A methionine on a strand of the VSH-1 tail protein offers a flexible, greasy side chain amid charged neighbours. It belongs to the site approached here by a 66-residue minibinder. All structures and outcomes below are computed, so any effect on binding is a prediction and has not been measured.

Target sequence: MNKKEYVLIDENNIIVEMIKIDDKENIKKLSIYKETYRIEERKDYMFKGLNLNRVVNDIILSNKESIEKGLIKLKDNEVLINDNIVTIDKTQKVVNNEIVEKTNEEKLNEGLITSEEYNNIQNEKREKEYESKTDKQVIELMRNFLNKNKDSLSNDDKTILDSINTEIETIKQEYPKQNQGV

Starting binder: DDDEEFLRELVISLLNSDFFSDDFESLSGIAEDFISAFRPFYDPNGNSYYSFSGIKEQVKEFFERQ

Predicted complex (target, then binder):
């Protein structure tokens, strides 16, 4: 026997019951039935996400409207994005209708990372900035100083400096720059 | 089958409500245990049927026994 799914709809157009049964006419004999109820076959849009209190007469409330009316409740790890209920991690938040990672400062303040973890992240960021902005300048300055003061170096250090300068010239010959028309 | 899927759908939604929030280790395992213990209702002609209110009541009884 093939059962079908029905809904009972009250006089206020609220779905008050869902029934799976093989004979629609037997619904009227059940104790949960009232003569003021309308019986309709369940349609796919009526129970999307299992919100029994919500869909009547081919009108679907948005998830936003359903939350506002108290028909569905978000869990602590759920957010509403473009009318979709989405699960997020504790390290995530919603900004301008998008899921983004919390900043490391936010994670620190909320206890999601330790001070040690935060400081390691900051050190990694500092190291990248030093590499791109200042470390090359320091190395060039030190090389220039060593070359200017070569006579003050030990013989071993002079030999090392000569080897460095030779390798630099080799690299320049491997990747020559193009003259800019002058 | 279709009846079991209908039952599972409603039980999983009830487990995601205030009644069952985060108190359990596995919602899937809990749902299967309930489905195994579920007692169908019968219409006046002796044919089985399922209703959301009836399922909700048996879910409450199931968790009171735990």
């Amino acid at each position: 026997m093939n059962k079908k799914e029905y809904v009972l709809i009250d006089e206020n157009n609220i779905i008050v019951e869902m029934i799976k049964i093989d004979d629609k006419e037997n619904i009227k004999k059940l104790s949960i039935y009232k003569e003021t109820y309308r019986i309709e076959e369940r349609k796919d849009y009526m129970f999307k996400g299992l919100n029994l209190n919500r869909v009547v007469n081919d009108i679907i409330l948005s998830n936003k409207e359903s939350i506002e009316k108290g028909l569905i409740k978000l869990k602590d790890n759920e957010v509403l994005i473009n009318d979709n209920i989405v699960t997020i991690d504790k390290t995530q938040k919603v900004v301008n209708n998008e899921i983004v990672e919390k900043t490391n400062e936010e994670k620190l303040n909320e206890g999601l990372i330790t001070s040690e973890e935060y400081n390691n992240i900051q050190n990694e960021k500092r190291e990248k900035e030093y590499e791109s902005k200042t470390d090359k300048q320091v190395i060039e300055l030190m090389r220039n100083f060593l070359n200017k003061n070569k006579d003050s170096l030990s013989n071993d250090d002079k030999t090392i400096l000569d080897s460095i300068n030779t390798e630099i010239e080799t690299i320049k010959q491997e990747y020559p720059k193009q003259n800019q028309g002058v | 089958d279709d009846d079991e899927e209908f039952l599972r759908e409603l039980v999983i939604s009830l487990l995601n409500s205030d009644f069952f929030s985060d108190d359990f280790e596995s919602l899937s395992g809990i749902a299967e245990d309930f489905i195994s213990a579920f007692r169908p209702f019968y219409d006046p002609n002796g044919n089985s049927y399922y209703s959301f209110s009836g399922i909700k009541e048996q879910v409450k009884e199931f968790f009171e026994r735990q």

That methionine is the target's M18. The binder's first helix lies across it, while binder residues 50 and 52 form backbone hydrogen bonds with target K20 and M18. Each trial modifies the parent, meaning the best design so far.

## Leucine at 52

What does F52L do at the start of the binder's third helix? It ties with the parent in silico. The backbone hydrogen bonds to target E17 and M18 persist, while the side chain trades target L52 for M18, and binder L10 loses its M18 contact. The exchange seems to even out, and phenylalanine stays.

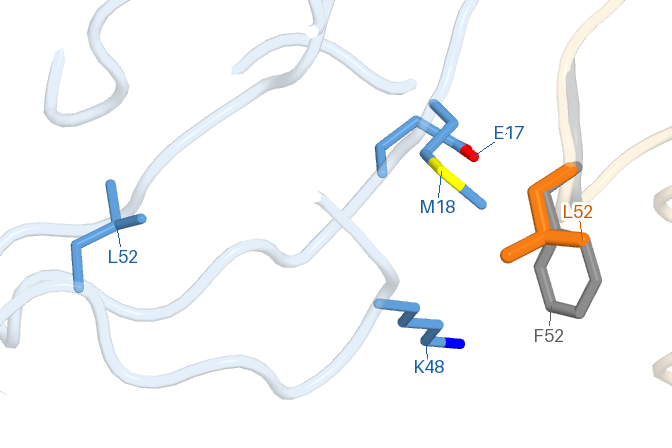
F52L near target E17, M18, K48 and L52, with the old side chain gray, the new one orange and target residues blue. Dashes in these pictures mark polar contacts in a single prediction; only those that persist from model to model count as bonds in the text.

## Glutamate at 43

How does D43E fare on the binder's first strand? It outperforms the parent in silico and is carried forward. Both acids hydrogen-bond to target N26 and sit near the like-charged D22, but glutamate also rests against I21. That extra reach may outweigh the contacts lost between binder P44 and target K29, and binder N47 and target D22.

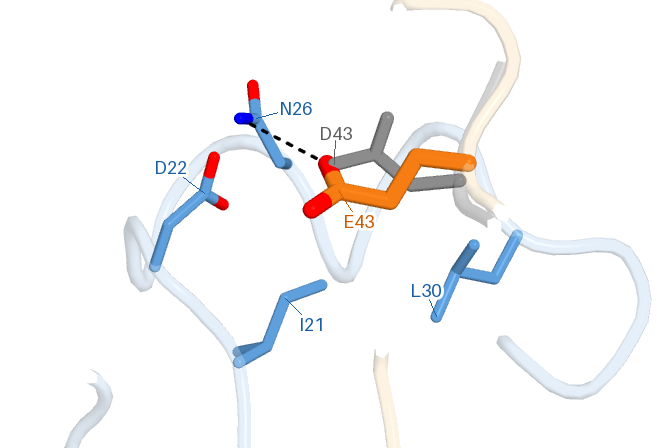
D43E with target I21, D22, N26 and L30.

## Two tryptophans and a glutamine

What comes of combining F6W, N16Q and F52W? The trio underperforms in silico. In the first helix, W6 adds a hydrogen bond to target E5, and position 16 remains without a steady partner. W52 meets target M18, L52 and V56, where this parent's phenylalanine meets V55 and V56. However, binder D2, D3 and E9 lose contacts with target K20, K3 and R42, respectively. The larger rings may unsettle the helix, though no substitution can be singled out.

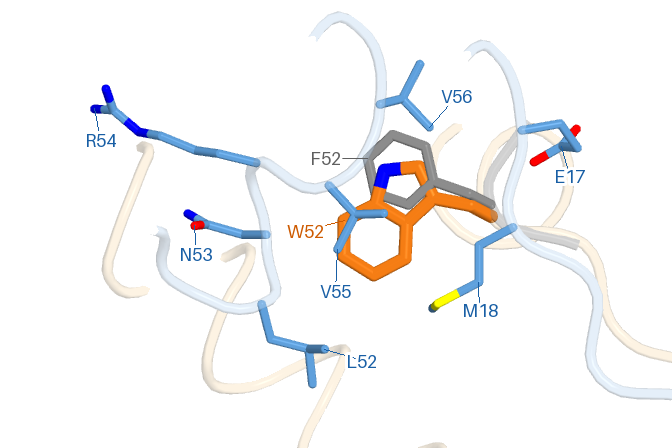
F52W with target E17, M18 and the stretch from L52 to V56.

## Valine at 49

What happens with Y49V on the binder's second strand? It underperforms by a wide margin in silico. Tyrosine lies against target I21 and L30, and with valine the complex cannot be modelled reliably. Valine suits strands but is probably too short to cover this hydrophobic pair.

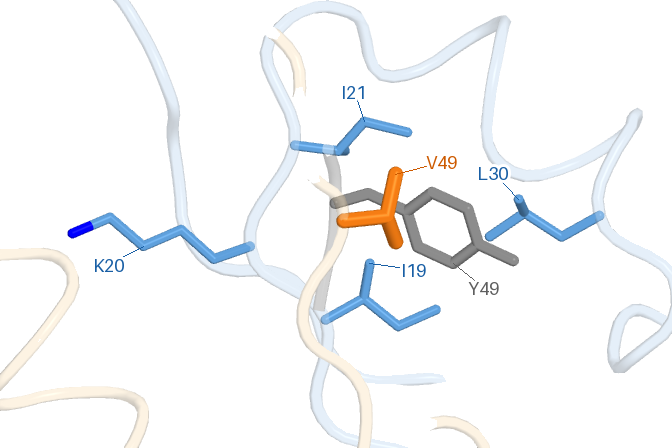
Y49V with target I19, K20, I21 and L30.

## Glutamate at 2

And D2E, near the binder's N-terminus? In silico, it underperforms the parent. The backbone of D2 hydrogen-bonds to target K20, whereas E2 only grazes that lysine, and binder D3 stops nestling against target K3. Since the charge is unchanged, local geometry is the likelier cause.

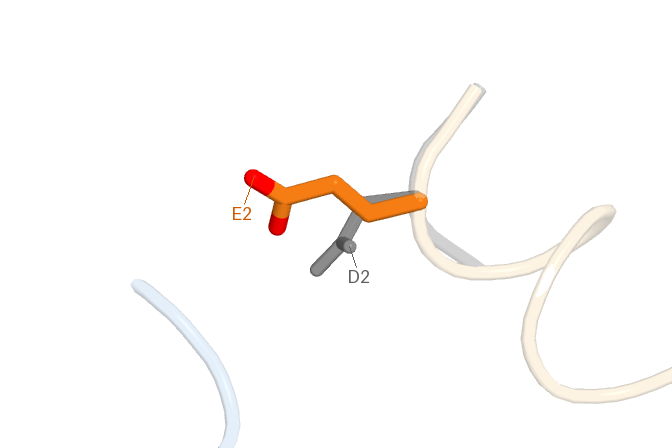
D2E, with the old binder laid onto the new pose and no target residue near enough to draw.

## Positions 9, 16 and 48

How do E9F, N16Y and S48E work together? They heavily underperform in silico. The binder shifts, giving up the salt bridge from E9 to target R42 and the hydrogen bond from S48 to target K3. Y16 finds no lasting partner. Binder N47 settles against target D22, apparently small compensation for the lost polar links.

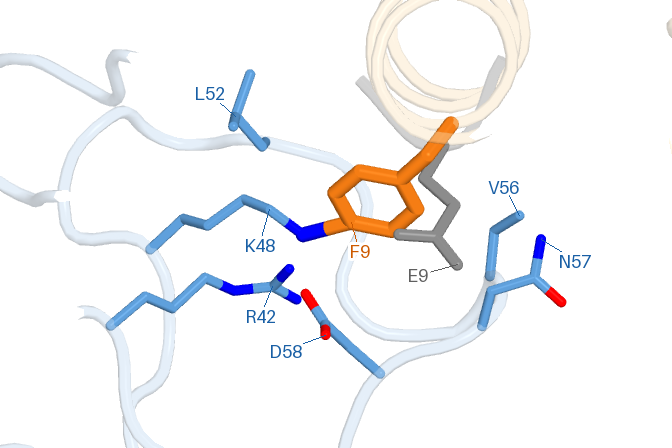
E9F with target R42, K48, L52, V56, N57 and D58.

## Positions 3, 45 and 47

What about D3E with N45H and N47P? This variant underperforms badly in silico and has no dependable placement on the target. In the parent, D3 forms salt bridges with target K3 and K20, loop residue N45 brushes D22 and N26, and N47 hydrogen-bonds to D22. Proline lacks a backbone NH and could disturb the second strand, but its effect is not isolated.

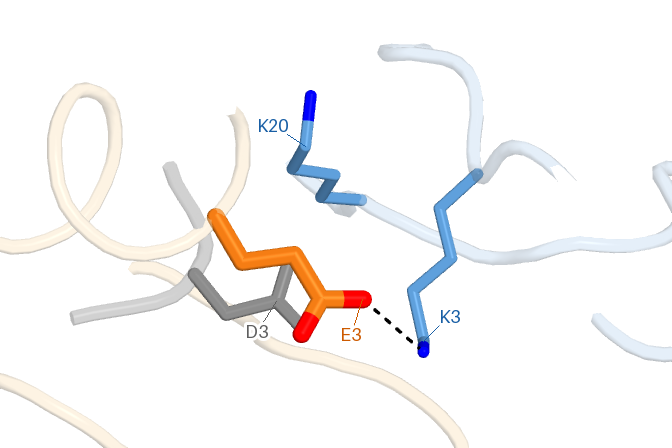
D3E with target K3 and K20.

## Asparagine at 13

Where does S13N leave the design? It underperforms the parent in silico. This first-helix serine only skims target L52, while asparagine leans on target L50. The contacts do not explain the decline.

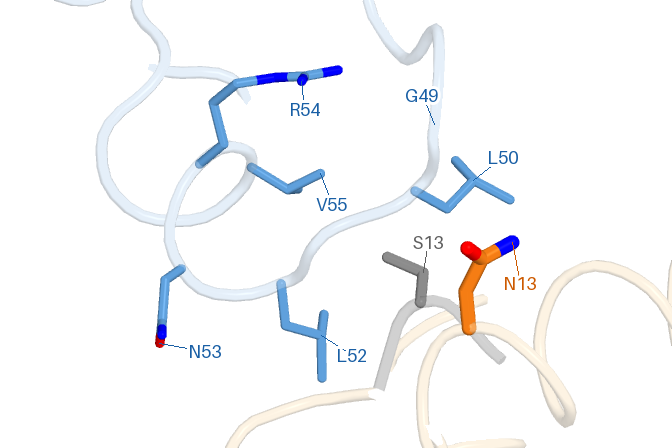
S13N with target G49, L50 and L52 through V55.

## Aromatics at 6, 9 and 53

What is the effect of F6Y, E9F and S53Y? Together they underperform sharply in silico, leaving the binder's position uncertain. The parent's F6 covers target E5, M18 and K20, E9 pairs with R42, and S53 hydrogen-bonds to E17. Crowding and lost polar pairing are both plausible causes.

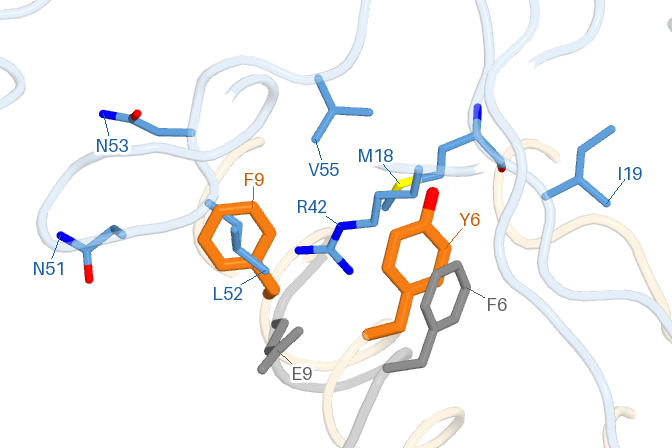
F6Y and E9F, with the variant laid onto the earlier pose, near target M18, I19, R42, N51, L52, N53 and V55.

## Phenylalanine at 10

How is L10F received in the first helix? It underperforms severely in silico. Leucine sits against target M18, but phenylalanine yields no trustworthy model of the complex. A broad, rigid ring may not fit between helix and target.

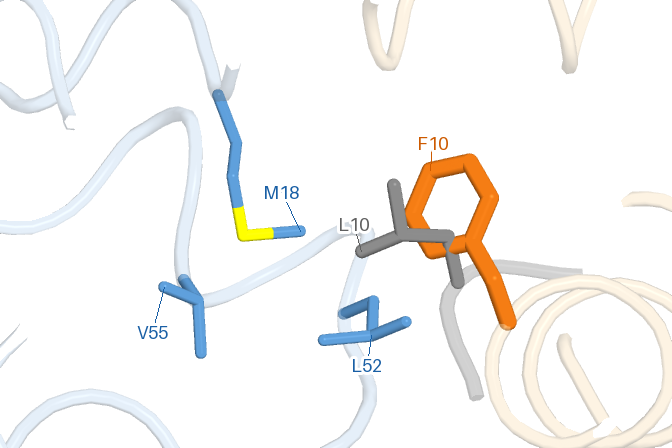
L10F with target M18, L52 and V55.

## Alanine at 10

What does L10A do at the same spot? It underperforms in silico, though less than phenylalanine. Alanine loses hold of target M18 and the binder moves, suggesting that this position needs enough length to reach the methionine.

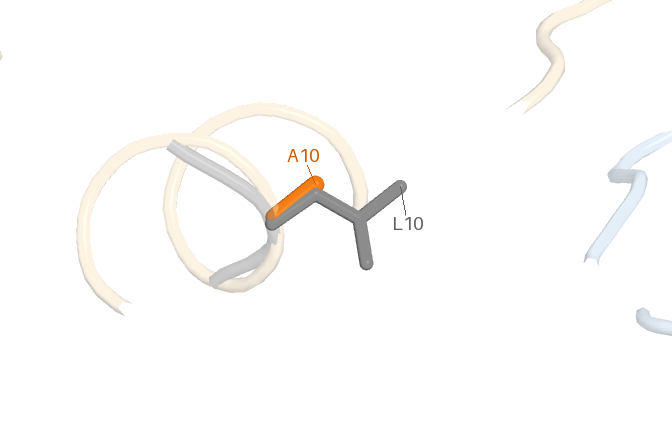
L10A, with the old binder laid onto the new pose and no target residue within drawing range.

## Positions 6, 49 and 51

What follows from F6H, Y49V and S51I? The set greatly underperforms in silico, and no reliable arrangement emerges. It replaces the ring over target M18, the tyrosine against I21 and L30, and a serine that hardly engages the target. Y49V causes a large drop alone, so little can be concluded about its companions.

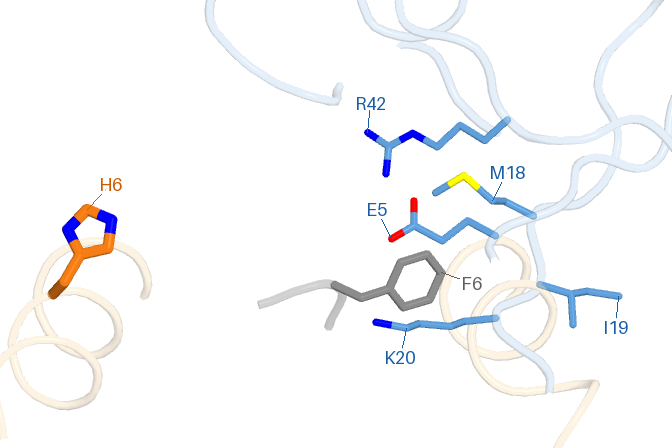
F6H, with the variant laid onto the earlier pose, near target E5, M18, I19, K20 and R42.

## Positions 10, 47 and 51

How do L10M, N47E and S51T compare with the parent? They outperform it in silico, and all three are kept. M10 retains target M18 and reaches F47. On the second strand, T51 fits against target I19 and I32, which serine only grazed. Binder E47 swaps a hydrogen bond to target D22 for close contact between like charges, and binder D3 loses its salt bridge to K20. Better hydrophobic contact may outweigh those costs, but the credit belongs to the group.

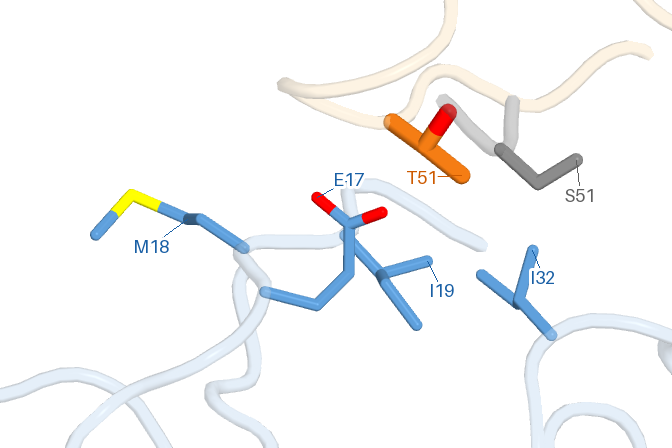
S51T with target E17, M18, I19 and I32.

## Methionine at 9

What does E9M bring to the first helix? In silico, it underperforms the new parent. Methionine touches target F47 and removes a like charge near E5, but forfeits the salt bridge to R42. That pairing appears to be worth more.

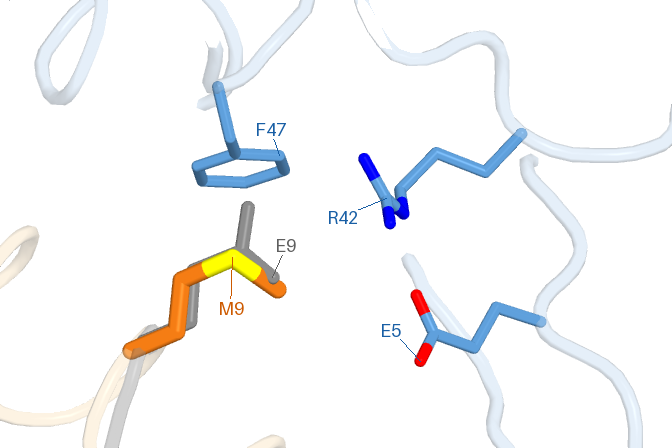
E9M, with the old binder laid onto the new pose, near target E5, R42 and F47.

## Tyrosine at 52

And what of F52Y? It outperforms the parent in silico and is adopted. The backbone bonds to target E17 and M18 hold, the ring moves from target F47 to K48, and binder F6 gains contact with I19. A ring with a polar tip may suit lysine, whose hydrocarbon stem ends in a charge.

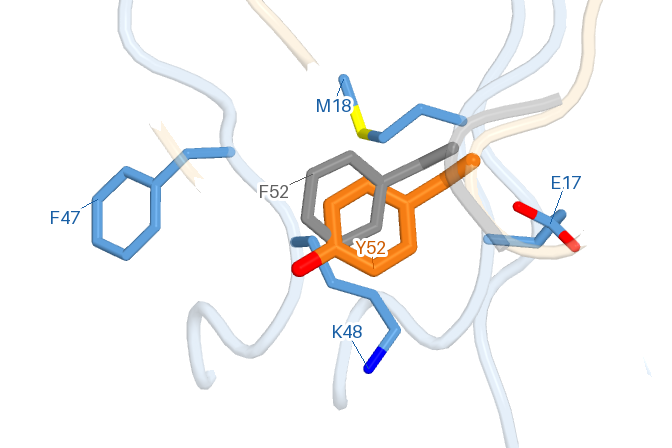
F52Y with target E17, M18, F47 and K48.

## What the target wants

The best design carries L10M, D43E, N47E, S51T and F52Y. It far outperforms the starting binder in silico, with a confidently predicted interface.

Final binder: DDDEEFLREMVISLLNSDFFSDDFESLSGIAEDFISAFRPFYEPNGESYYTYSGIKEQVKEFFERQ

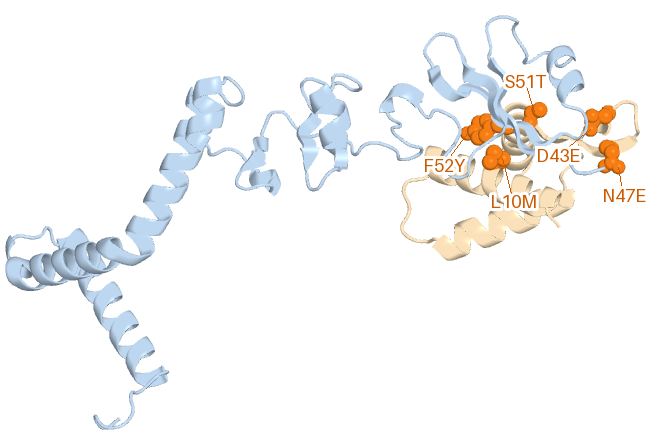
The final complex, with the target pale blue, the binder pale orange and the changed side chains as orange spheres.

The predictions favor a binder that hydrogen-bonds to the target's backbone at M18 and K20 and covers the nearby hydrophobic side chains. Binder position 10 suits a flexible leucine or methionine against M18, position 49 a tyrosine over I21 and L30, and position 52 a tyrosine beside K48. F6 and T51 add cover in the final model, although neither is tested alone.

Around this core, the models favor glutamate at binder position 9 for target R42, glutamate at 43 for I21 and N26, and the original D2 and S13. In the final complex, binder D3, E47 and S48 engage target K3, and binder S53 holds target E17. The predictions argue against phenylalanine or alanine at 10, valine at 49, and exchanging the salt bridge at 9 for a hydrophobic contact.